The starting design was a nanobody modelled against a largely helical surface of a bacterial Roadblock/LC7 domain-containing protein.

Target sequence: MTFLVFLAYYFIMPFEKLLKDLVEKIDAKGAILLDWEGESVVHYGTIDEYDLKVLGAYQVIILNHFKNVRNRDNIKYFQMKFSDSVIQFLPINNDYYVFLFFQNKESAPRAFHNLQQVVDVFAREIA

Starting nanobody: QVQLVESGGGLVQPGRSLRLSCAASGYLAEYRGKAWYRQAPGKQRELVASIKLIGKTNYADSVKGRFTISRDNGKNTVYLQMNSLKPEDTAVYYCNVVDEDYWGQGTQVTVSS

In silico complex, binder last:
């Protein structure tokens, strides 16, 4: 078993399972852990993988634009509501972000609560 | 809400080994970092070892090379393997969720002739 395969089993799979538990708990369509460049570290969901990754990357671009305008201000989170869906995007720290996509708009407060707890886990465990 | 139950303590002679277990339950409990602390009579509780989700470990200097913290594949149970035990290791050992106020009831370890 190669070193890279060992790292995936030992380090990355628990984070993927954490996203799976989140997505299933709130009946979301997808969640993704992104690095500071907007690249996917892990993801989970029923939404098309390419669509999820593109949506996530755009959120990082939007965030970086606001950081440039506000100059070193830290955005705590943002949410966008669309006709049939909601996204929630939370920074973990300066290096990682979590993006959550779901369609039941009435679930937004419960989704945010669960997403915050997942972000707390990532913040403690990644550093 | 996380619950932690320690087990595996006992009376042993110096130089022997014990293995402590910490069974965790509750929402996201398997994903939270765990630590072992110990408290001897009249002393403050001190960190012994900790383990993060990704397997990163830290140890107190007094136990390095003798104690090993680990977790099972299910990640609901964290272990402390204590080798080459000394009388100075006598304490109540507590399992804790790192940086949180979730504690078990503790398990007594006594190292004595």
């Amino acid at each position: 078993m190669t070193f890279l395969v060992f790292l995936a089993y030992y380090f990355i799979m628990p984070f993927e399972k954490l996203l799976k538990d989140l997505v299933e708990k709130i009946d979301a369509k997808g969640a993704i852990l992104l690095d500071w460049e907007g690249e996917s570290v892990v993801h989970y969901g029923t939404i098309d993988e390419y669509d999820l990754k593109v949506l996530g990357a755009y959120q990082v671009i939007i965030l970086n634009h606001f950081k440039n305008v506000r100059n070193r201000d830290n955005i705590k989170y943002f949410q966008m509501k669309f006709s049939d869906s909601v996204i929630q995007f939370l920074p973990i720290n300066n290096d990682y972000y979590v993006f959550l996509f779901f369609q039941n708009k009435e679930s937004a407060p419960r989704a945010f609560h669960n997403l915050q707890q997942v972000v707390d886990v990532f913040a403690r465990e990644i550093a | 809400q996380v619950q932690l139950v320690e087990s595996g303590g006992g009376l042993v002679q110096p130089g022997r080994s014990l293995r402590l277990s910490c069974a965790a339950s509750g929402y996201l409990a398997e994903y939270r970092g765990k630590a072992w602390y110990r408290q001897a009579p009249g002393k403050q509780r001190e960190l012994v070892a900790s383990i993060k989700l990704i397997g990163k470990t830290n140890y107190a200097d007094s136990v390095k090379g003798r104690f090993t913290i680990s977790r099972d594949n299910g990640k609901n149970t964290v272990y402390l393997q204590m080798n080459s035990l000394k009388p100075e290791d006598t304490a109540v050992y507590y399992c804790n969720v790192v940086d949180e106020d979730y504690w078990g009831q503790g398990t007594q370890v006594t190292v004595s002739s």

Residues are numbered sequentially along each chain, without an antibody numbering scheme. All structures and effects here came from computational prediction, and none was confirmed by experiment.

In the nanobody's first binding loop, CDR1, Tyr27, Leu28 and Tyr31 lay against the target helices running from Lys17 to Lys25 and from Asn114 to Val121. In CDR2, Leu53 and Ile54 covered a hydrophobic patch formed by the target's Phe11, Pro14 and Phe15, while Lys52 reached the end of the target chain. CDR3 added a salt bridge from Glu100 to the target's Arg124. This design was the first parent, the name used here for the best design so far, from which each candidate was made and against which it was judged.

## Candidate 1: positions 31 and 53

The first candidate had histidine in place of Tyr31 and threonine in place of Leu53. The tyrosine had rested on the target's Lys17, Leu18 and Asp21, hydrogen bonding to Lys17 and Asp21, while the leucine touched the target's Pro14, Phe15 and Glu125.

Predicted affinity was far lower, and no reliable binding arrangement emerged. A shorter ring and a smaller, polar side chain probably covered these surfaces poorly, although their effects could not be separated.

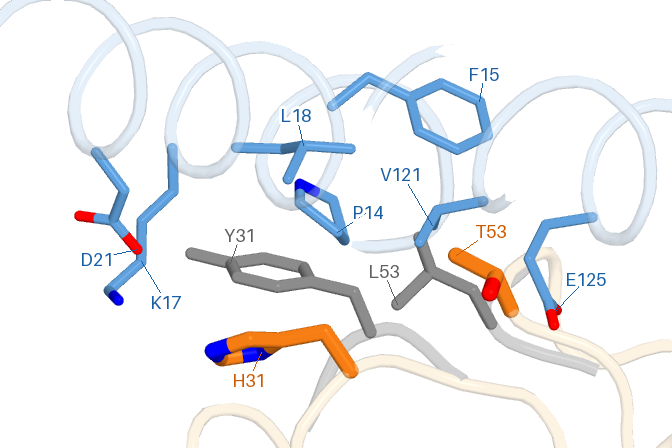
His31 and Thr53 laid onto the parent's pose near target Phe15, Lys17, Asp21 and Glu125, with old side chains gray, new ones orange and target residues blue. The close-ups each come from a single predicted structure, whose polar contacts are dashed; the text follows the consensus of the predictions, so the two can differ.

## Candidate 2: position 30

Isoleucine went in place of Glu30, which formed a salt bridge with the target's Lys17 but also sat near its negatively charged Asp21.

This candidate scored below the parent and could not be placed on the target with confidence. Losing the salt bridge was one possible cause, but so was adding a bulky, branched side chain beside charged residues.

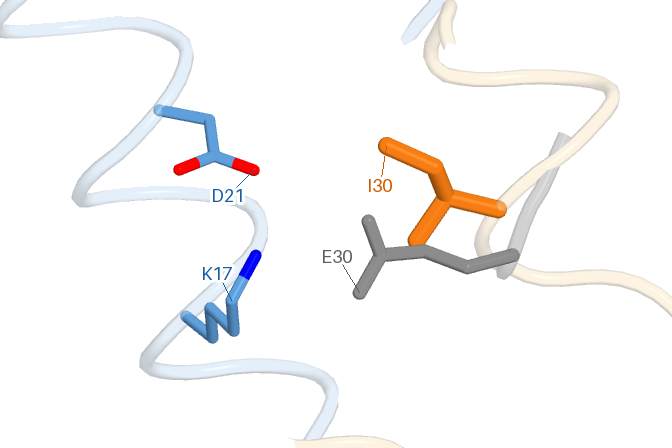
Isoleucine in place of Glu30, beside the target's Lys17 and Asp21.

## Candidate 3: position 30

Arginine in place of Glu30 reversed the charge that had paired with the target's Lys17 next to Asp21.

The edit was predicted to be strongly deleterious, leaving the docking uncertain. Arginine might have attracted the target's aspartate, but its length or repulsion from the neighbouring lysine may have mattered more.

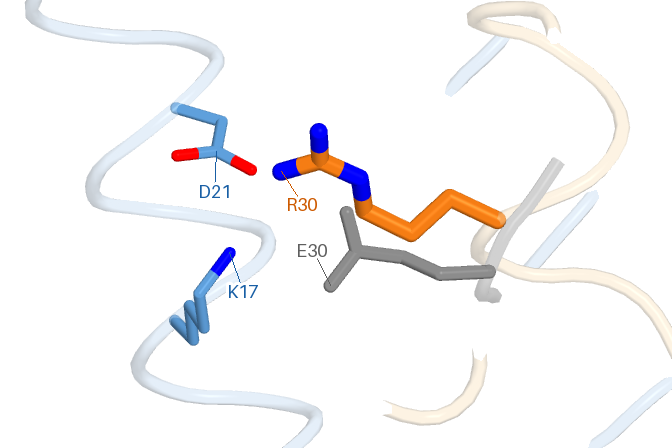
Arginine in place of Glu30, overlaid on the parent's pose with target Lys17 and Asp21.

## Candidate 4: positions 31 and 33

Lysine in place of Tyr31 came with tyrosine in place of Gly33. The original ring lay across the target's Lys17, Leu18 and Asp21, and the glycine backbone hydrogen bonded to the target's Glu125.

Together the edits were expected to hurt badly, and they yielded no dependable model of the complex. Plausibly, lysine could not replace a broad aromatic surface, or a large ring did not fit where glycine had brought the backbone close.

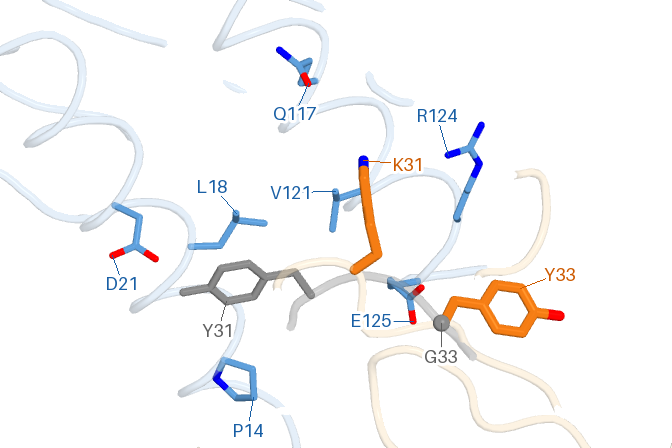
Lys31 and Tyr33 superimposed on the parent's pose, among target Leu18, Asp21, Val121 and Glu125.

## Candidate 5: position 55

Methionine was put in place of Gly55, a CDR2 residue with no consistent target contact.

Predicted affinity was higher, and this candidate became the parent. Met55 lay against the target's Tyr10. Its flexible, sulfur-containing side chain suits aromatic rings, and it probably extended the hydrophobic contact already made by the binder's Leu53 and Ile54.

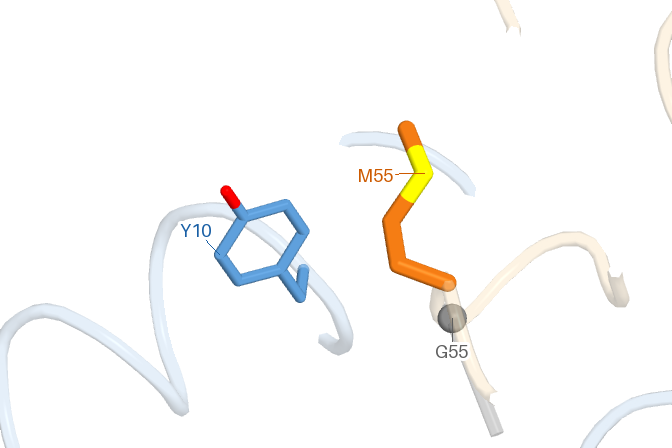
Methionine in place of Gly55, with the target's Tyr10.

## Candidate 6: position 30

On the Met55 parent, glycine in place of Glu30 removed the side chain that sat near the target's Lys17 and Asp21.

The edit was predicted to be roughly neutral and was not kept. Gly30 made no lasting contact. Elsewhere, the binder's Asp99 gained a salt bridge to the target's Arg124, and the binder's Glu100 stopped packing against that arginine. The bridge to Lys17 thus seemed dispensable in this parent, suggesting that isoleucine and arginine had suffered more from what they added than from what they removed.

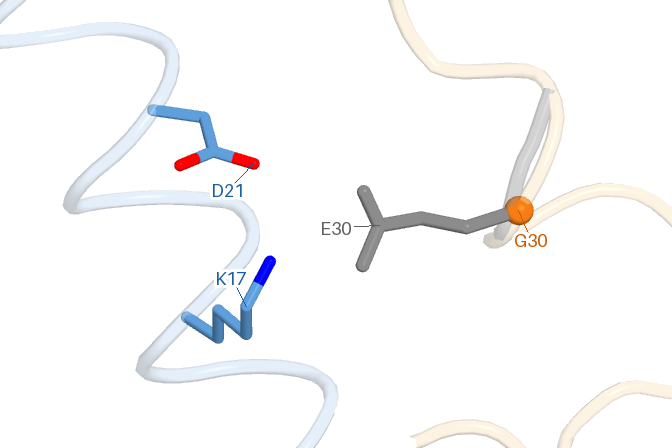
Glycine in place of Glu30, near target Lys17 and Asp21.

## Candidate 7: position 52

This candidate carried asparagine in place of Lys52, which hydrogen bonded to the target backbone at Arg124 and Ala127.

It scored below the parent. Asn52 only grazed the target's Glu125, and the backbone bonds were gone. The binder's Glu100 no longer sat near the like charge of the target's Asp120, but that did not compensate. Lysine's reach and positive charge probably suited the exposed carbonyl oxygens at the end of the target helix.

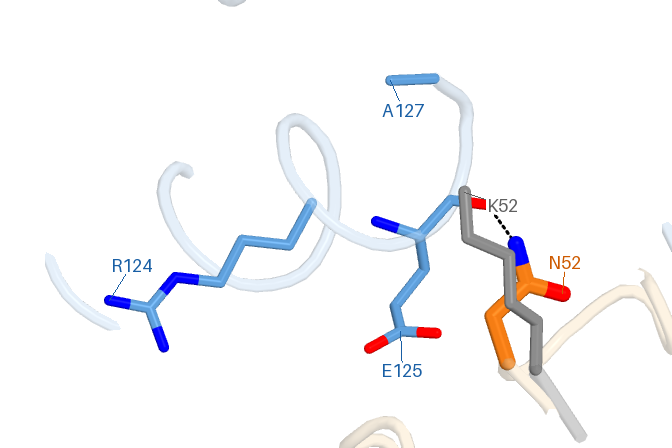
Asparagine in place of Lys52, with target Arg124, Glu125 and Ala127.

## Candidate 8: positions 54 and 56

Methionine in place of Ile54 was paired with tryptophan in place of Lys56. The isoleucine had nestled against the target's Phe11 and Phe15, whereas the lysine just brushed its Ala127.

The pair had much lower predicted affinity and no well-defined position on the target. Methionine may have lost isoleucine's compact fit, or tryptophan may have crowded the edge of the interface.

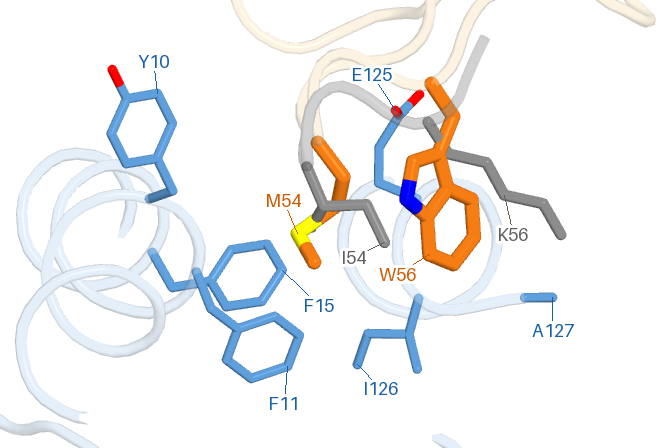
Met54 and Trp56 with target residues including Phe11, Phe15 and Ala127.

## Candidate 9: positions 27 and 52

Here threonine stood in place of Tyr27 and leucine in place of Lys52. The tyrosine had touched the target's Lys25 and Gln117 and hydrogen bonded to its Asn114, while the lysine held the target backbone at Arg124 and Ala127.

The candidate scored far below the parent, with its placement unresolved. Leucine's side chain cannot donate hydrogen bonds, which fitted the asparagine result, but threonine's short reach could also have contributed.

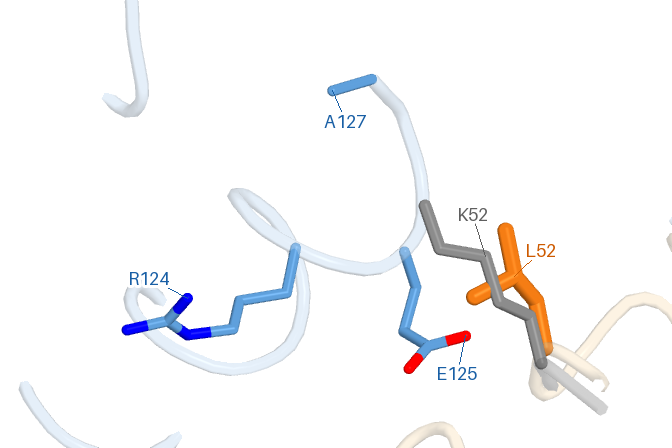
Leucine in place of Lys52, beside target Arg124, Glu125 and Ala127.

## Candidate 10: positions 33 and 52

Aspartate in place of Gly33 and proline in place of Lys52 altered residues that hydrogen bonded to the target's Glu125 and to its nearby backbone, respectively.

These edits were predicted to be highly deleterious, and no trustworthy contacts could be read. Aspartate would bring negative charge toward the target's glutamate, while proline would remove the lysine amine and constrain the loop. Either might have been enough.

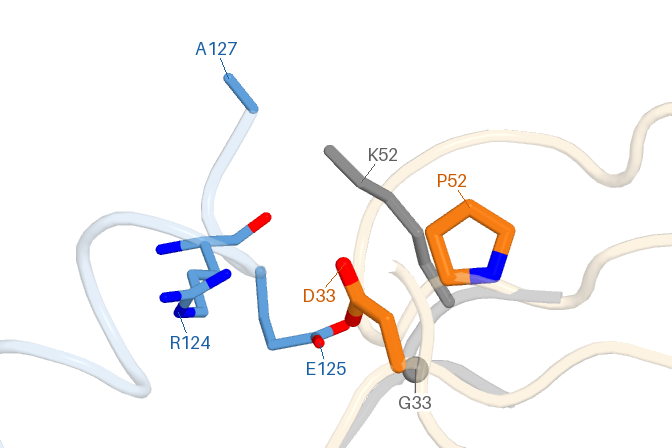
Asp33 and Pro52 laid onto the parent's pose, with target Arg124, Glu125 and Ala127.

## Candidate 11: position 100

Leucine went in place of Glu100, which packed and formed a salt bridge with the target's Arg124, close to the target's similarly acidic Asp120.

Predicted affinity was far lower, and the binding mode became uncertain. Any relief from repulsion was apparently outweighed by losing the salt bridge or by setting a hydrophobic group among charges.

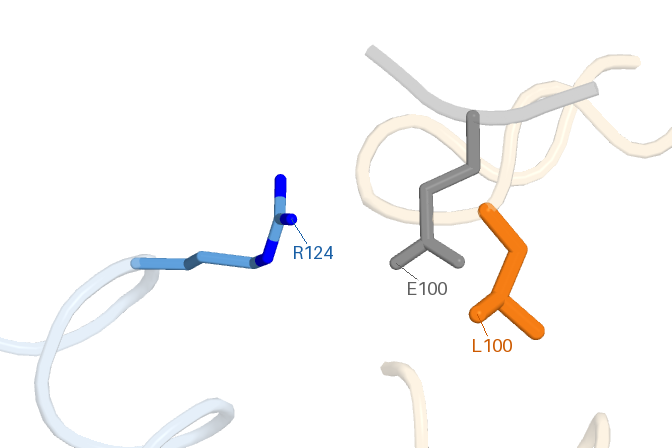
Leucine in place of Glu100, overlaid on the parent's pose beside target Arg124.

## Candidate 12: position 31

Methionine in place of Tyr31 changed only the residue that spanned the target's Lys17, Leu18 and Asp21.

On its own, this edit was expected to hurt greatly, and the nanobody found no convincing fit. Methionine is hydrophobic but has neither a flat ring nor a hydroxyl, so the site appeared to favor tyrosine's combination of packing and hydrogen bonding.

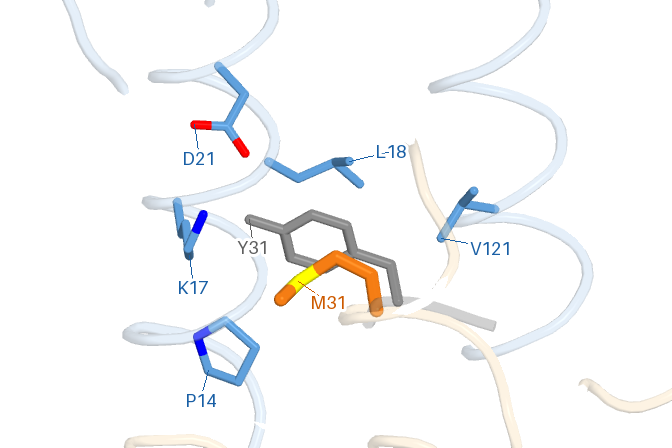
Methionine in place of Tyr31, among target Lys17, Leu18, Asp21 and Val121.

## Candidate 13: positions 53 and 54

Phenylalanine in place of Leu53 accompanied methionine in place of Ile54. Between them, the old residues covered the target's Phe11, Pro14 and Phe15.

The result scored well below the parent and gave no reliable interface. Both new residues were hydrophobic, so shape probably mattered on this patch. Met54 had now appeared in two large losses, but never alone, so its share remained unknown.

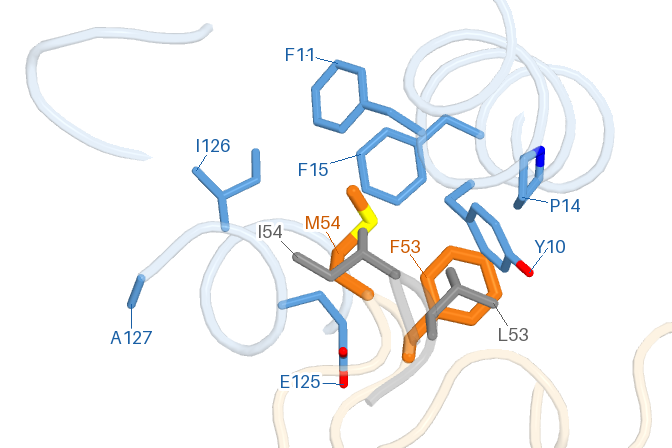
Phe53 and Met54 with target Phe11, Pro14, Phe15 and Glu125.

## Candidate 14: position 53

Valine in place of Leu53 shortened a side chain that touched the target's Pro14, Phe15 and Glu125.

The edit was predicted to be beneficial, and Val53 joined Met55 in the parent. Valine kept the same partners, including the backbone hydrogen bond to the target's Glu125, so the contacts alone did not explain the gain. A compact, nonpolar residue may have fitted more comfortably, consistent with the losses involving polar threonine and bulky phenylalanine, though neither was tested alone.

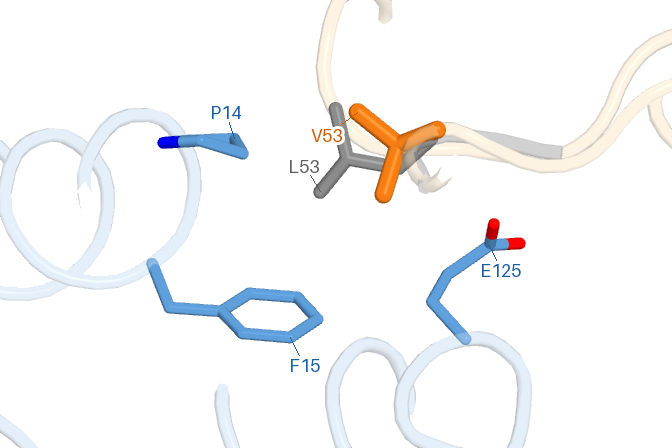
Valine in place of Leu53, with target Pro14, Phe15 and Glu125.

## Candidate 15: positions 29 and 30

Tyrosine in place of Ala29 came with valine in place of Glu30. The alanine had no regular partner, and the glutamate still paired with the target's Lys17 near Asp21.

This candidate scored above the parent, and both edits were carried forward. Neither new residue made persistent target contact, but their neighbours' contacts shifted. The binder's Tyr27 traded the target's Gln117 for Asp21. The binder's Arg32 took over from Leu28 against the target's Val121, while approaching the like charge of its Arg124. The binder's Tyr31 lost a hydrogen bond to the target's Lys17 but kept the bond to its backbone.

The benefit may therefore have come from reshaping CDR1, and neither edit could be credited alone. Why valine was accepted where isoleucine had hurt was unclear, since both the parent and position 29 differed.

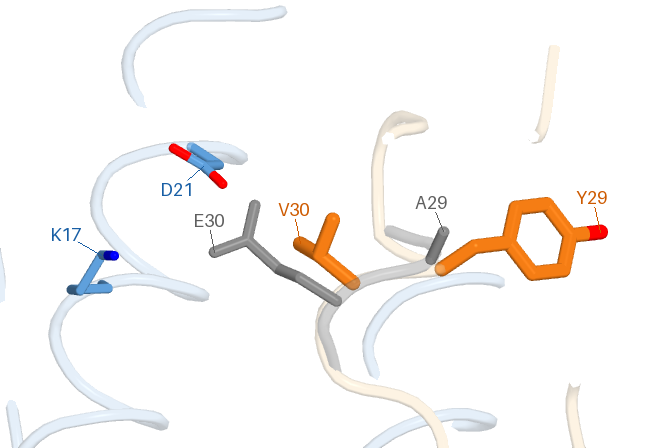
Tyr29 and Val30 with the target's Lys17 and Asp21.

## Candidate 16: position 33

Arginine was put in place of Gly33, whose backbone hydrogen bonded to the target's Glu125.

Predicted affinity was much lower, with no clear docking geometry. Aromatic, acidic and basic replacements had all accompanied large losses, and this one isolated the position. Most likely there was little room for a side chain, though the target's Arg124 could also have repelled arginine.

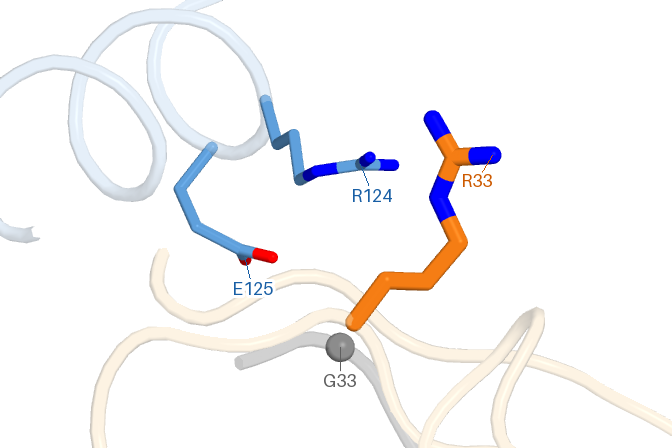
Arginine in place of Gly33, superimposed on the parent's pose near target Arg124 and Glu125.

## Candidate 17: positions 27 and 31

Tryptophan in place of Tyr27 was combined with valine in place of Tyr31. The first tyrosine contacted the target's Asp21, Lys25 and Asn114, and the second its Lys17, Leu18 and Asp21.

The candidate scored far below the parent. Trp27 spread over the target's Asp21, Leu22, Lys25, Asn114 and Val118, and Val31 touched its Leu18 and Val121. The binder's Leu28 and Asn73 also picked up the target's Val121 and Pro14, respectively. However, the tyrosines' hydrogen bonds were gone, and the added packing apparently could not replace them.

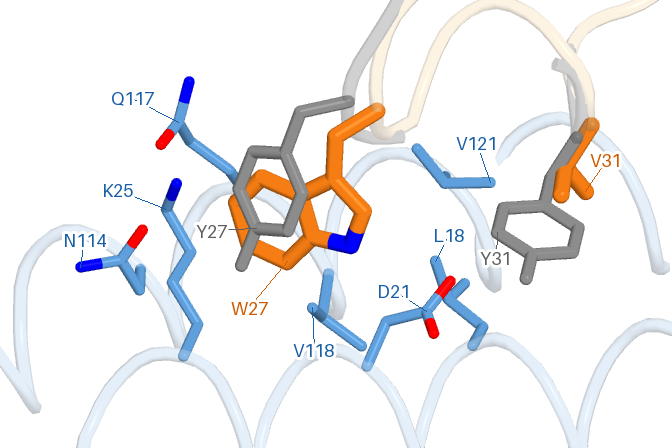
Trp27 and Val31 among target Leu18, Asp21, Lys25, Asn114 and Val121.

## The resulting design and the target's preferences

Candidate 15 was the best design overall and scored far above the start. It had tyrosine in place of Ala29, valine in place of both Glu30 and Leu53, and methionine in place of Gly55.

Final nanobody: QVQLVESGGGLVQPGRSLRLSCAASGYLYVYRGKAWYRQAPGKQRELVASIKVIMKTNYADSVKGRFTISRDNGKNTVYLQMNSLKPEDTAVYYCNVVDEDYWGQGTQVTVSS

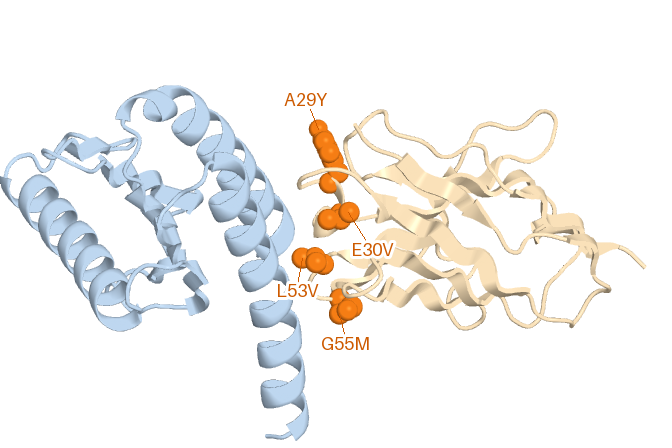
The final complex, with the target pale blue, the binder pale orange and side chains that differ from the start as orange spheres.

In this confidently modelled interface, the predictions favored closely fitting nonpolar residues on the target's patch from Tyr10 to Phe15: valine at binder position 53, isoleucine at 54 and methionine at 55. Around the target's Asp21, where polar and nonpolar groups mixed, they favored tyrosines at 27 and 31 that could both pack and hydrogen bond, supported by the binder's Leu28 and Arg32. Positions 29 and 30 seemed to act indirectly.

Near the end of the target chain, the predictions favored glycine at binder position 33, a long hydrogen bond donor in Lys52, and an acidic CDR3. The binder's Asp99 held the final salt bridge to the target's Arg124, although replacing Glu100 had earlier been costly. The predictions argued against bulk at 33, arginine at 30, leucine at 100, and trading the hydrogen bonds of positions 27, 31 and 52 for hydrophobic contact alone.